Reading a nanobody interface on colipase-like protein 2

The target is colipase-like protein 2 from Jaculus jaculus: NIGDRCSHHTECLSACCLLDLDRRGAFCSSKAGRGMSCLPQTRAAINFICPCRMGLTCTSKDMICPRRCHLI
The starting nanobody, with residues numbered sequentially along the chain: QVQLQESGGGLVQAGGSLRLSCAASGRTDGLDAMAWFRQTPGKEREFVAAIKMSSGNTLYADSVKGRLTISRGNAKNTVSLQMNVLKPDDTAVYYCAAVIRRGGLLDIYWGQGTQVTVSS

Predicted starting complex, target first:
């Protein structure tokens, strides 16, 4: 179901519904991989970034830096 | 690294209009898109509208199409949300978001939110 149009993260097997302004829609996408921007958990029906995939944790180096997925 | 300042919220009667503004400052190199989300207590933050800063491409949530319009502002790194024909269901805290792209990675920065209250 990756690439399927969505309006809520629960519509996606990945539980991630991402906005794509170039395609003018929101689409089911893979969870964030190592080093990618991430959410600690999904807080919105649709967003620009996904939570981390299994085996990774969403943290930042300090309170100013954006969160990234890191190996547990 | 990026600060966002929302303004323009307030109380309005149903059927009325409001215009929200948001300005991004700080390390804004790589600013890709700006967006508005909204949230009521106990619910998920809901996507409202977004605009690609380079192209002007827009995307709206179905619940607001035809009533709300996002546009780039006159000042650098600004957007506005024109809100028309407001309904009580539009009552929420509205958050501005800035999407920064650096080296193929995205980061999202959020404002503190501005309250919009639509009375019947």
């Amino acid at each position: 179901n990756i690439g399927d149009r969505c309006s809520h993260h629960t519509e996606c097997l990945s539980a991630c519904c991402l906005l794509d302004l170039d395609r003018r829609g929101a689409f089911c996408s893979s969870k964030a991989g190592r080093g990618m921007s991430c959410l600690p958990q999904t807080r919105a029906a649709i967003n620009f970034i996904c939570p981390c995939r299994m085996g990774l944790t969403c943290t930042s180096k300090d309170m100013i830096c954006p969160r990234r997925c890191h190996l547990i | 690294q990026v600060q966002l300042q929302e303004s323009g919220g307030g109380l309005v009667q149903a059927g009325g209009s409001l215009r929200l503004s948001c300005a991004a400052s700080g390390r804004t190199d790589g600013l890709d898109a700006m967006a508005w989300f909204r949230q009521t207590p106990g619910k998920e933050r809901e996507f409202v509208a977004a605009i690609k800063m380079s192209s002007g491409n827009t995307l709206y949530a179905d619940s607001v199409k035809g009533r709300l319009t996002i546009s780039r502002g006159n000042a650098k790194n600004t957007v506005s949300l024109q809100m028309n024909v407001l309904k009580p269901d539009d009552t929420a805290v509205y958050y501005c978001a800035a999407v920064i792209r650096r080296g193929g990675l995205l980061d999202i920065y959020w404002g503190q939110g501005t309250q919009v209250t639509v009375s019947s």
Both the structures and the binding labels used here are computed, the labels coming from interface scores on predicted structures, and none of it is measured.

1. In the starting design, the binder's Asp107 in CDR3 lies against the target's Pro66 and forms a salt bridge with the target's Arg68. What happens if a swap of aspartate 107 to leucine removes the charge? The mutant is predicted to be neutral, so the starting design remains the working design. Leu107 still rests on Pro66 but has no partner in Arg68. Perhaps the nonpolar contact makes up for the lost charge pair in this setting.

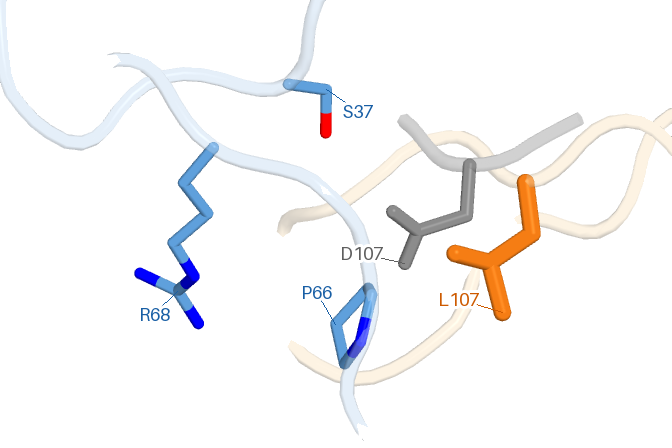
Aspartate 107 to leucine, with the old side chain in gray, the new one in orange, and the target's Ser37, Pro66 and Arg68 in blue. These views use one predicted model apiece and draw its polar contacts as dashes; a bond that most other predictions lack is treated as absent in the text.

2. Tyr109, near the end of CDR3, has no steady contact with the target. Does it matter if tyrosine 109 becomes histidine, a smaller and more polar ring? Binding is predicted to stay essentially unchanged, and the working design stands. His109 finds no steady contact either, though the binder's Arg45 now rests on the target's Ala44. A side chain that does not engage the target probably has little to lose.

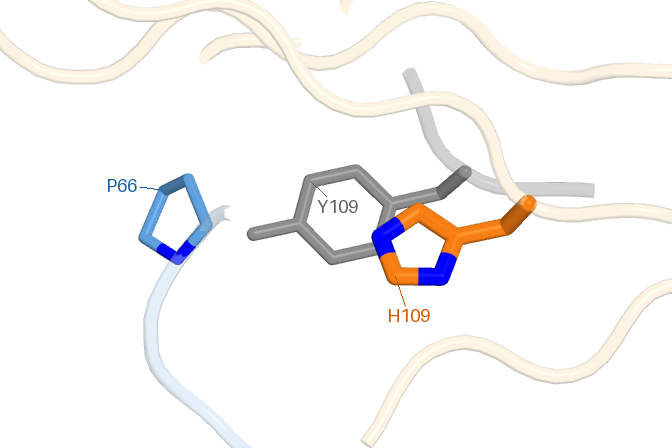
Tyrosine 109 to histidine, drawn with the target's Pro66.

3. Two swaps come together: lysine 52 to asparagine in CDR2 and isoleucine 108 to aspartate in CDR3. Lys52 touches the target's Leu21 and pairs with its Asp22, while Ile108 lies on Phe48 and Ile49. Can the binder afford to give up one charge and place another? This mutant is predicted to improve binding and becomes the working design. Asn52 only grazes Leu21, but Asp108 keeps both hydrophobic neighbors and adds a salt bridge with the target's Arg67. That new charge pair is a plausible source of the gain, although the two swaps are not separated.

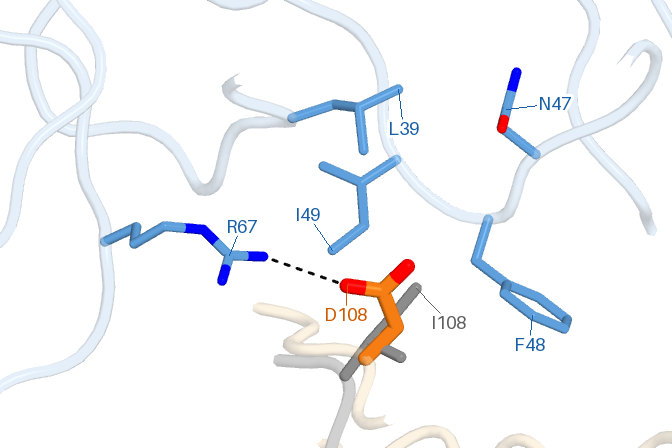
Isoleucine 108 to aspartate, with the target's Leu39, Asn47, Phe48, Ile49 and Arg67.

4. Ala50 in CDR2 sits against the target's Leu21, and Asp107 holds its salt bridge with Arg68. What if alanine 50 becomes valine while aspartate 107 becomes phenylalanine? The pair is predicted to be strongly deleterious, and the working design is kept. The model does not settle on a reliable placement for this mutant, so its contacts cannot be read. Added bulk at 50 and lost charge at 107 are both possible causes, and nothing here tells them apart.

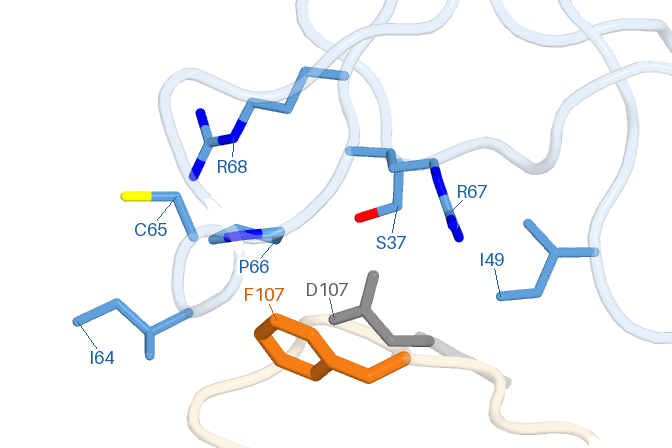
Aspartate 107 to phenylalanine, with the target's Ser37, Ile49, Ile64, Cys65, Pro66, Arg67 and Arg68.

5. Leu106 in CDR3 hydrogen-bonds to the target's Ser37 through its backbone and lays its side chain on Ile49; Asn52 only skims Leu21. How does the interface respond to asparagine 52 to valine combined with leucine 106 to serine? Binding is predicted to be severely impaired, so neither swap is carried forward. Val52 makes a fuller contact with Leu21, and the backbone bond at 106 survives, but Ser106 no longer reaches Ile49. The loss of that nonpolar contact may weigh most, though the swaps were made together.

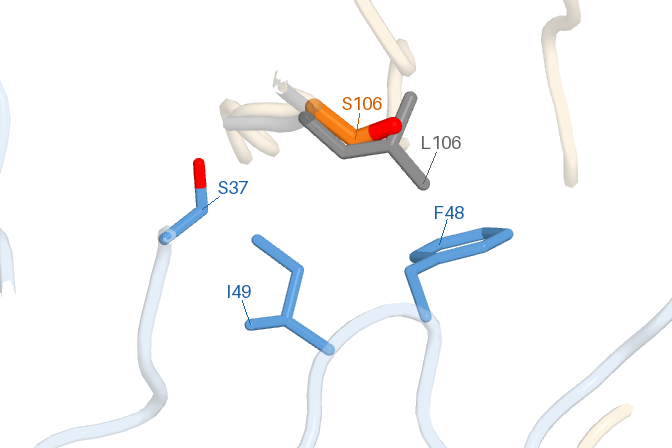
Leucine 106 to serine, with the target's Ser37, Phe48 and Ile49.

6. Leu59, at the edge of CDR2, touches four target residues: Leu19, Leu21, Arg24 and Gly25. Would leucine 59 to phenylalanine, which brings a larger aromatic side chain, serve as well? The mutant is predicted to be deleterious, and the working design does not change. Phe59 keeps Leu19, Arg24 and Gly25 but loses Leu21. Elsewhere, Asn57 gains a hydrogen bond to the backbone of Leu21, while Trp110 comes away from Phe48. The ring is probably too large to fit without disturbing its surroundings.

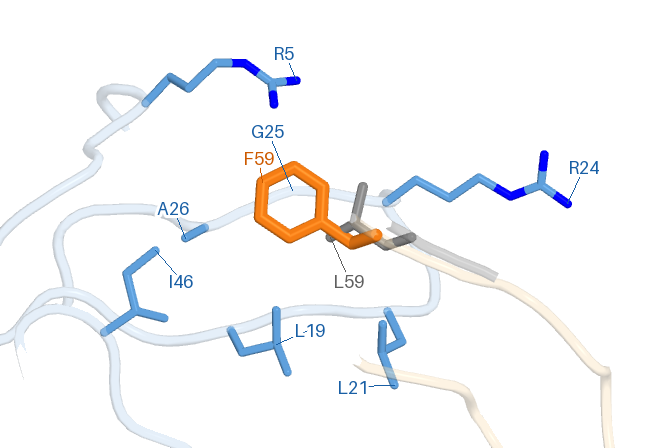
Leucine 59 to phenylalanine, with the target's Arg5, Leu19, Leu21, Arg24, Gly25, Ala26 and Ile46.

7. Asp107 and Asp108 stand side by side in CDR3, paired with the target's Arg68 and Arg67 respectively, and Asp108 also touches Phe48 and Ile49. Can aspartate 107 to glutamate and aspartate 108 to methionine replace them together? The double mutant is predicted to impair binding, so both aspartates stay. Glu107 still pairs with Arg68, and Met108 still covers Phe48 and Ile49, but the link to Arg67 is gone. That missing charge pair may contribute, as may the binder's Glu44 losing its hydrogen bond to the target's His9.

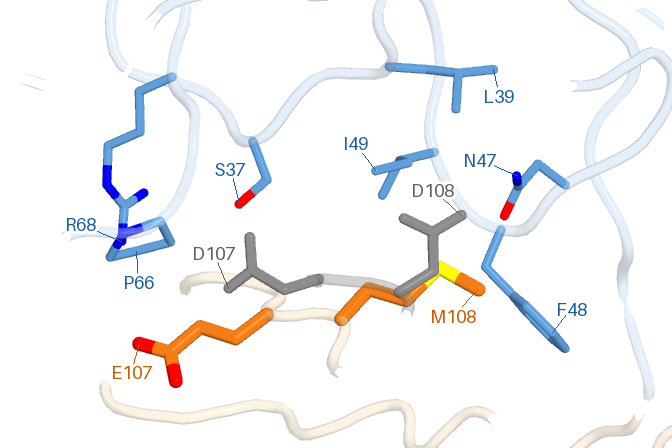
Aspartate 108 to methionine and aspartate 107 to glutamate, with the target's Ser37, Leu39, Asn47, Phe48, Ile49, Pro66 and Arg68.

8. Leu59 still spans Leu19, Leu21, Arg24 and Gly25. If a larger ring is one test of this site, what about leucine 59 to isoleucine, which keeps the size and changes only the branching? This swap, too, is predicted to be deleterious, and Leu59 remains. Ile59 touches the same four target residues, so its own contacts do not explain the result. Ala97 and Trp110 both lose Phe48, which hints that the change in shape is felt beyond position 59.

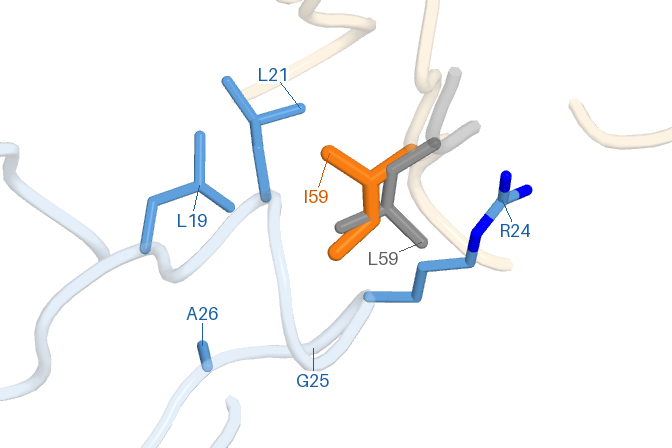
Leucine 59 to isoleucine, with the target's Leu19, Leu21, Arg24, Gly25 and Ala26.

9. Leu106 bonds to Ser37 through its backbone and covers Ile49 with its side chain. What does leucine 106 to proline, a compact nonpolar ring, do to that arrangement? It is predicted to be beneficial, and Pro106 enters the working design. The backbone bond and the Ile49 contact both persist, and the side chain now touches Ser37 as well. The likely reason is that proline stays nonpolar while meeting slightly more of the target.

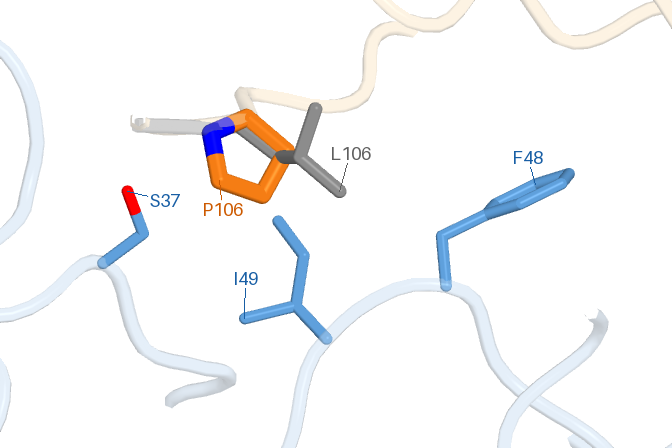
Leucine 106 to proline, with the target's Ser37, Phe48 and Ile49.

10. Pro106 now touches Ser37 and Ile49 and keeps its backbone hydrogen bond to Ser37. Is that bond enough by itself if proline 106 becomes asparagine? Apparently not: the mutant is predicted to be strongly deleterious, and proline is retained. Asn106 preserves the backbone bond but loses both side-chain contacts. A polar side chain seems a poor substitute beside Ile49.

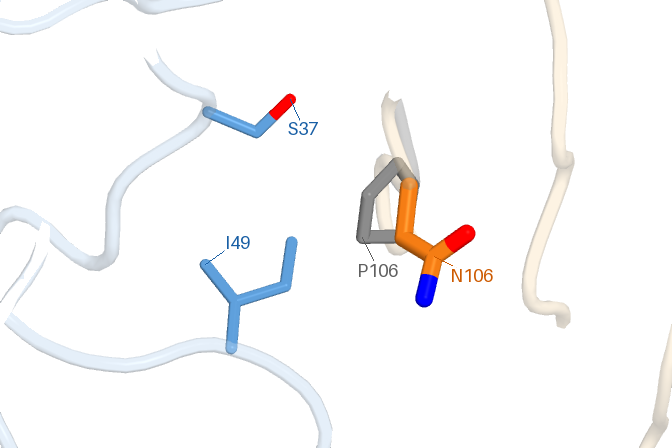
Proline 106 to asparagine, with the target's Ser37 and Ile49.

11. Ala35 in CDR1 lies against Phe48, and Asp107 pairs with Arg68. What follows from alanine 35 to valine together with aspartate 107 to tyrosine? Binding is predicted to be severely impaired, and the working design stays as it was. Val35 makes only marginal contact with Leu19 and Phe48, while Tyr107 rests on Pro66 and gives up the salt bridge. The binder's Arg45 also loses its contacts with the target's Arg43. The lost charge pair is one candidate cause, but the two swaps cannot be judged separately.

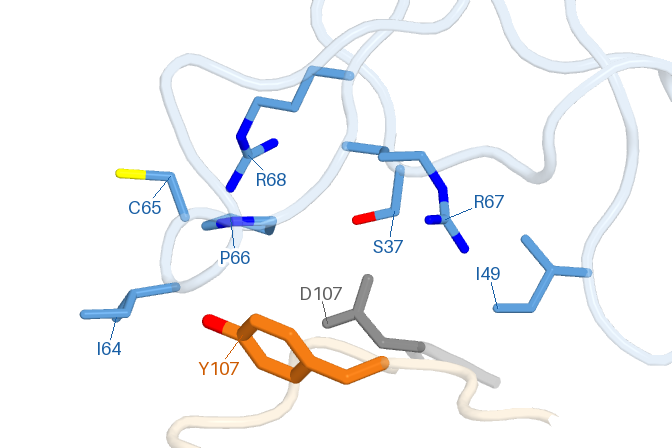
Aspartate 107 to tyrosine, with the target's Ser37, Ile49, Ile64, Cys65, Pro66, Arg67 and Arg68.

12. Ser55 in CDR2 has no steady contact with the target. Does serine 55 to threonine, which adds one methyl group, change anything? The swap is predicted to be neutral and is not carried forward. Thr55 has no steady contact either, which fits a position outside the working interface.

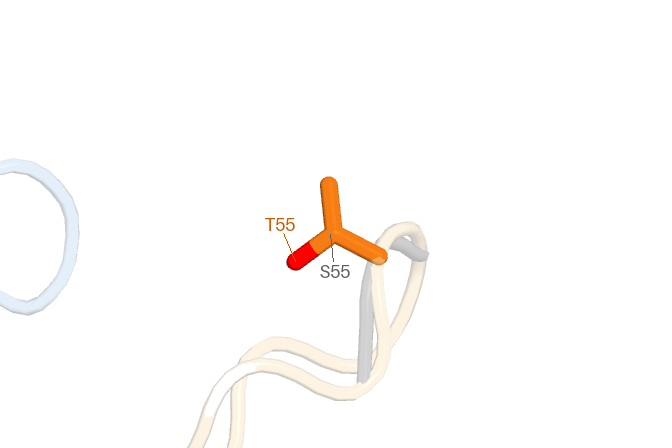
Serine 55 to threonine, where no target residue is close enough to be drawn.

13. Asp107 is tested alone again, now in a working design that has Pro106 and Asp108 beside it. Can aspartate 107 to valine trade the Arg68 salt bridge for a nonpolar contact? The mutant is predicted to be strongly deleterious, so aspartate stays. Val107 rests on Pro66, much as Leu107 did in the neutral first mutant, so the lost salt bridge cannot be the whole story. Here Leu105 also leaves Arg68 and Pro106 leaves Ser37, suggesting that a wider stretch of CDR3 is disturbed.

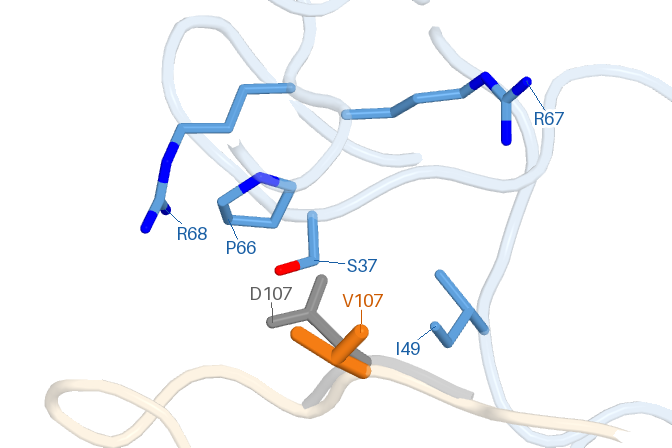
Aspartate 107 to valine, with the target's Ser37, Ile49, Pro66, Arg67 and Arg68.

14. Leu105 in CDR3 touches the target's Met36 and Arg68, and Ala35 touches Phe48. If proline suits position 106, does it suit the position next door, in leucine 105 to proline made with alanine 35 to threonine? The double mutant is predicted to be far worse for binding, and the working design is unchanged. Thr35 keeps Phe48, but Pro105 exchanges Met36 and Arg68 for Ser37, and Pro106 loses its side-chain contact with Ser37. The smaller reach of proline at 105 may be to blame, though Thr35 is not cleared.

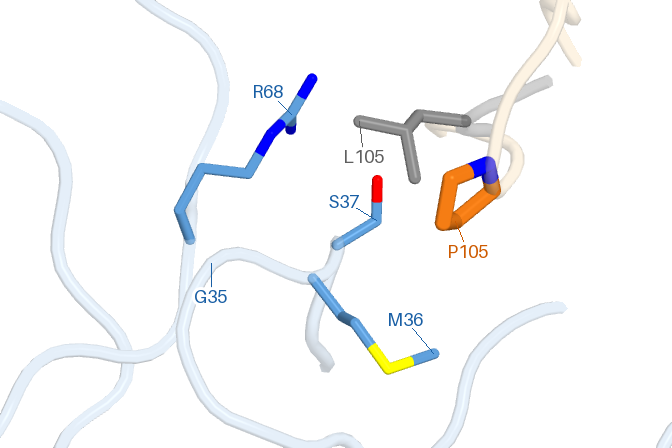
Leucine 105 to proline, with the target's Gly35, Met36, Ser37 and Arg68.

15. Ile51 in CDR2 comes only marginally near Leu21. Is its greasy side chain needed, or will isoleucine 51 to serine do? The swap is predicted to be neutral, and isoleucine stays by default. Ser51 has the same marginal contact, so the interface probably draws little from this side chain.

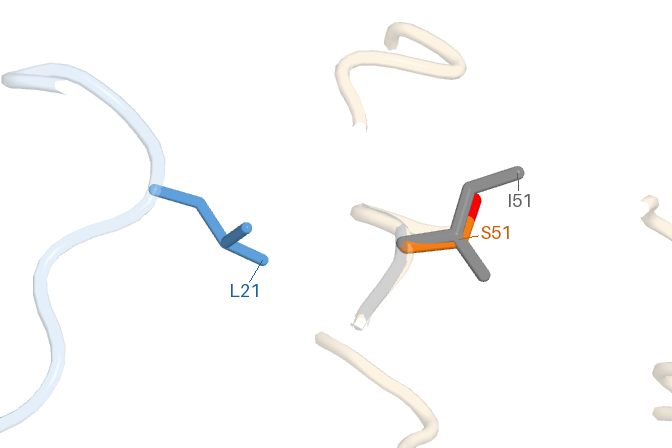
Isoleucine 51 to serine, with the target's Leu21.

16. Val99 in CDR3 rests on Phe48. Would valine 99 to phenylalanine, with more surface and an aromatic ring, grip better? It is predicted to be strongly deleterious, and valine remains. Phe99 actually touches more, reaching both Phe48 and Ile49, yet Ala97 and Trp110 lose their contacts with Phe48. The bigger ring probably displaces its neighbors.

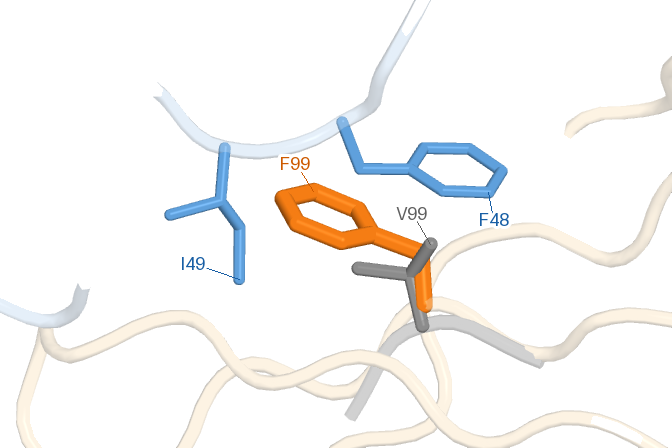
Valine 99 to phenylalanine, with the target's Phe48 and Ile49.

17. Ala33 in CDR1 just reaches Leu21. Does alanine 33 to valine, a modest increase in nonpolar bulk, help or crowd? The mutant is predicted to improve binding, and Val33 joins the working design. It now makes a full contact with Leu21, although Ala35 loses Phe48 and Arg45 loses a contact with Arg43. The better cover over Leu21 plausibly outweighs those losses.

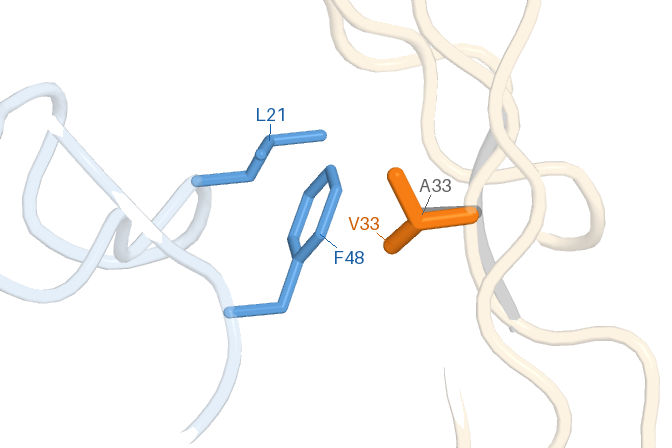
Alanine 33 to valine, with the target's Leu21 and Phe48.

18. Asp108 touches Ile49 and pairs with Arg67. What remains if aspartate 108 to serine keeps the residue small and polar but removes its charge? The swap is predicted to be deleterious, and aspartate is kept. Ser108 touches Phe48 instead of Ile49 and has no salt bridge, while Trp110 loses Phe48. The missing charge opposite Arg67 is the likeliest reason.

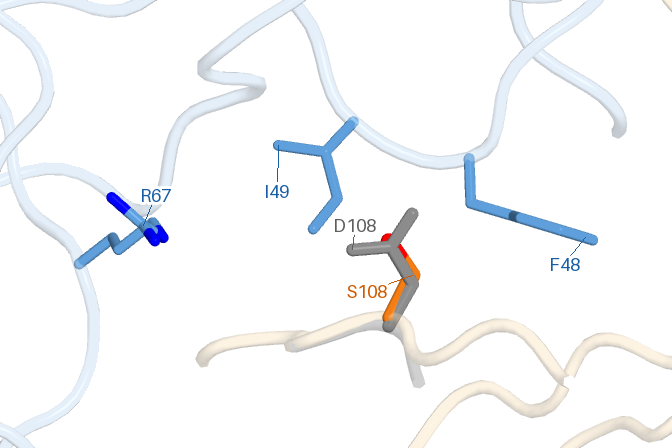
Aspartate 108 to serine, with the target's Phe48, Ile49 and Arg67.

19. Ala97 in CDR3 rests on Phe48, and Asp107 pairs with Arg68. How does the complex take alanine 97 to methionine along with aspartate 107 to arginine? The pair is predicted to be strongly deleterious, and the working design stands. The model gives no dependable placement, so the new contacts are unknown. Arg107 would bring positive charge toward a target surface already carrying Arg67 and Arg68, a plausible problem, but the bulkier Met97 may share the blame.

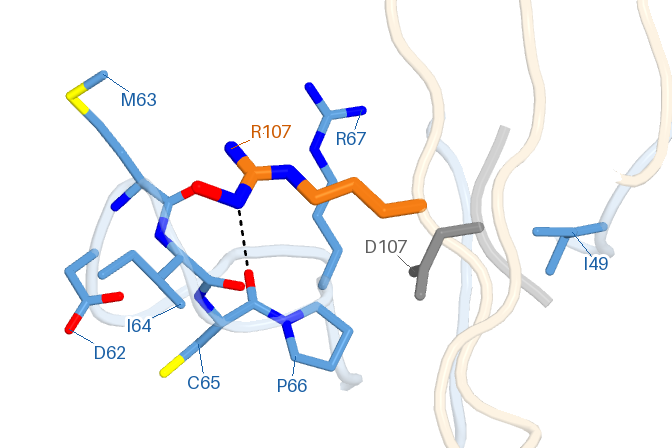
Aspartate 107 to arginine, with the target's Ile49, Asp62, Met63, Ile64, Cys65, Pro66 and Arg67.

The best design overall is therefore the mutant from paragraph 17, which carries Val33, Asn52, Pro106 and Asp108 and is predicted to bind far better than the starting nanobody: QVQLQESGGGLVQAGGSLRLSCAASGRTDGLDVMAWFRQTPGKEREFVAAINMSSGNTLYADSVKGRLTISRGNAKNTVSLQMNVLKPDDTAVYYCAAVIRRGGLPDDYWGQGTQVTVSS

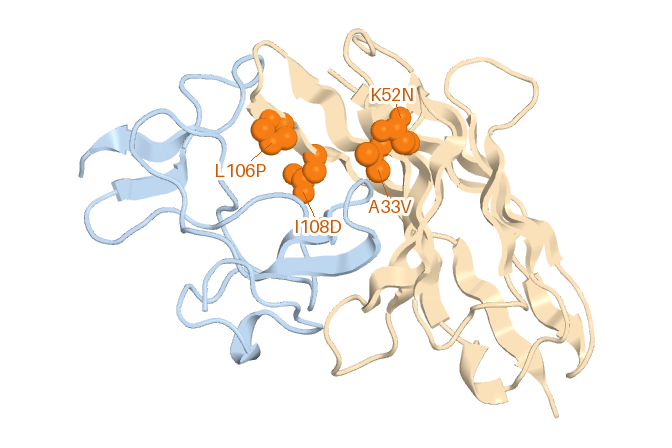
The whole final complex, with the target in pale blue, the binder in pale orange, and the side chains that differ from the start as orange spheres.

What does this target want from a binder? The predictions favor nonpolar side chains of fitted size over its hydrophobic patches, and negative charge opposite its arginines. Over Leu21 and Leu19, valine at 33 and leucine at 59 do best; both phenylalanine and isoleucine at 59 are predicted to impair binding. Against Phe48, valine at 99 is favored over phenylalanine, so more contact is not always better. At 106, proline is favored beside Ser37 and Ile49, and the polar replacements fare badly, with asparagine the clean test and serine tried only in a pair.

Aspartate at 108 suits Arg67: serine alone is worse, and methionine is worse in a pair. Aspartate at 107 suits Arg68 in the later designs, but leucine was neutral at the start, so its value seems to depend on its surroundings. Positions 35, 50, 52, 97 and 105 changed only alongside other swaps, so their preferences remain open. Positions 51, 55 and 109 each tolerated the one swap tried. The advice, then, is to keep the aspartates facing the arginines, keep position 106 nonpolar, and avoid oversized side chains at 59 and 99.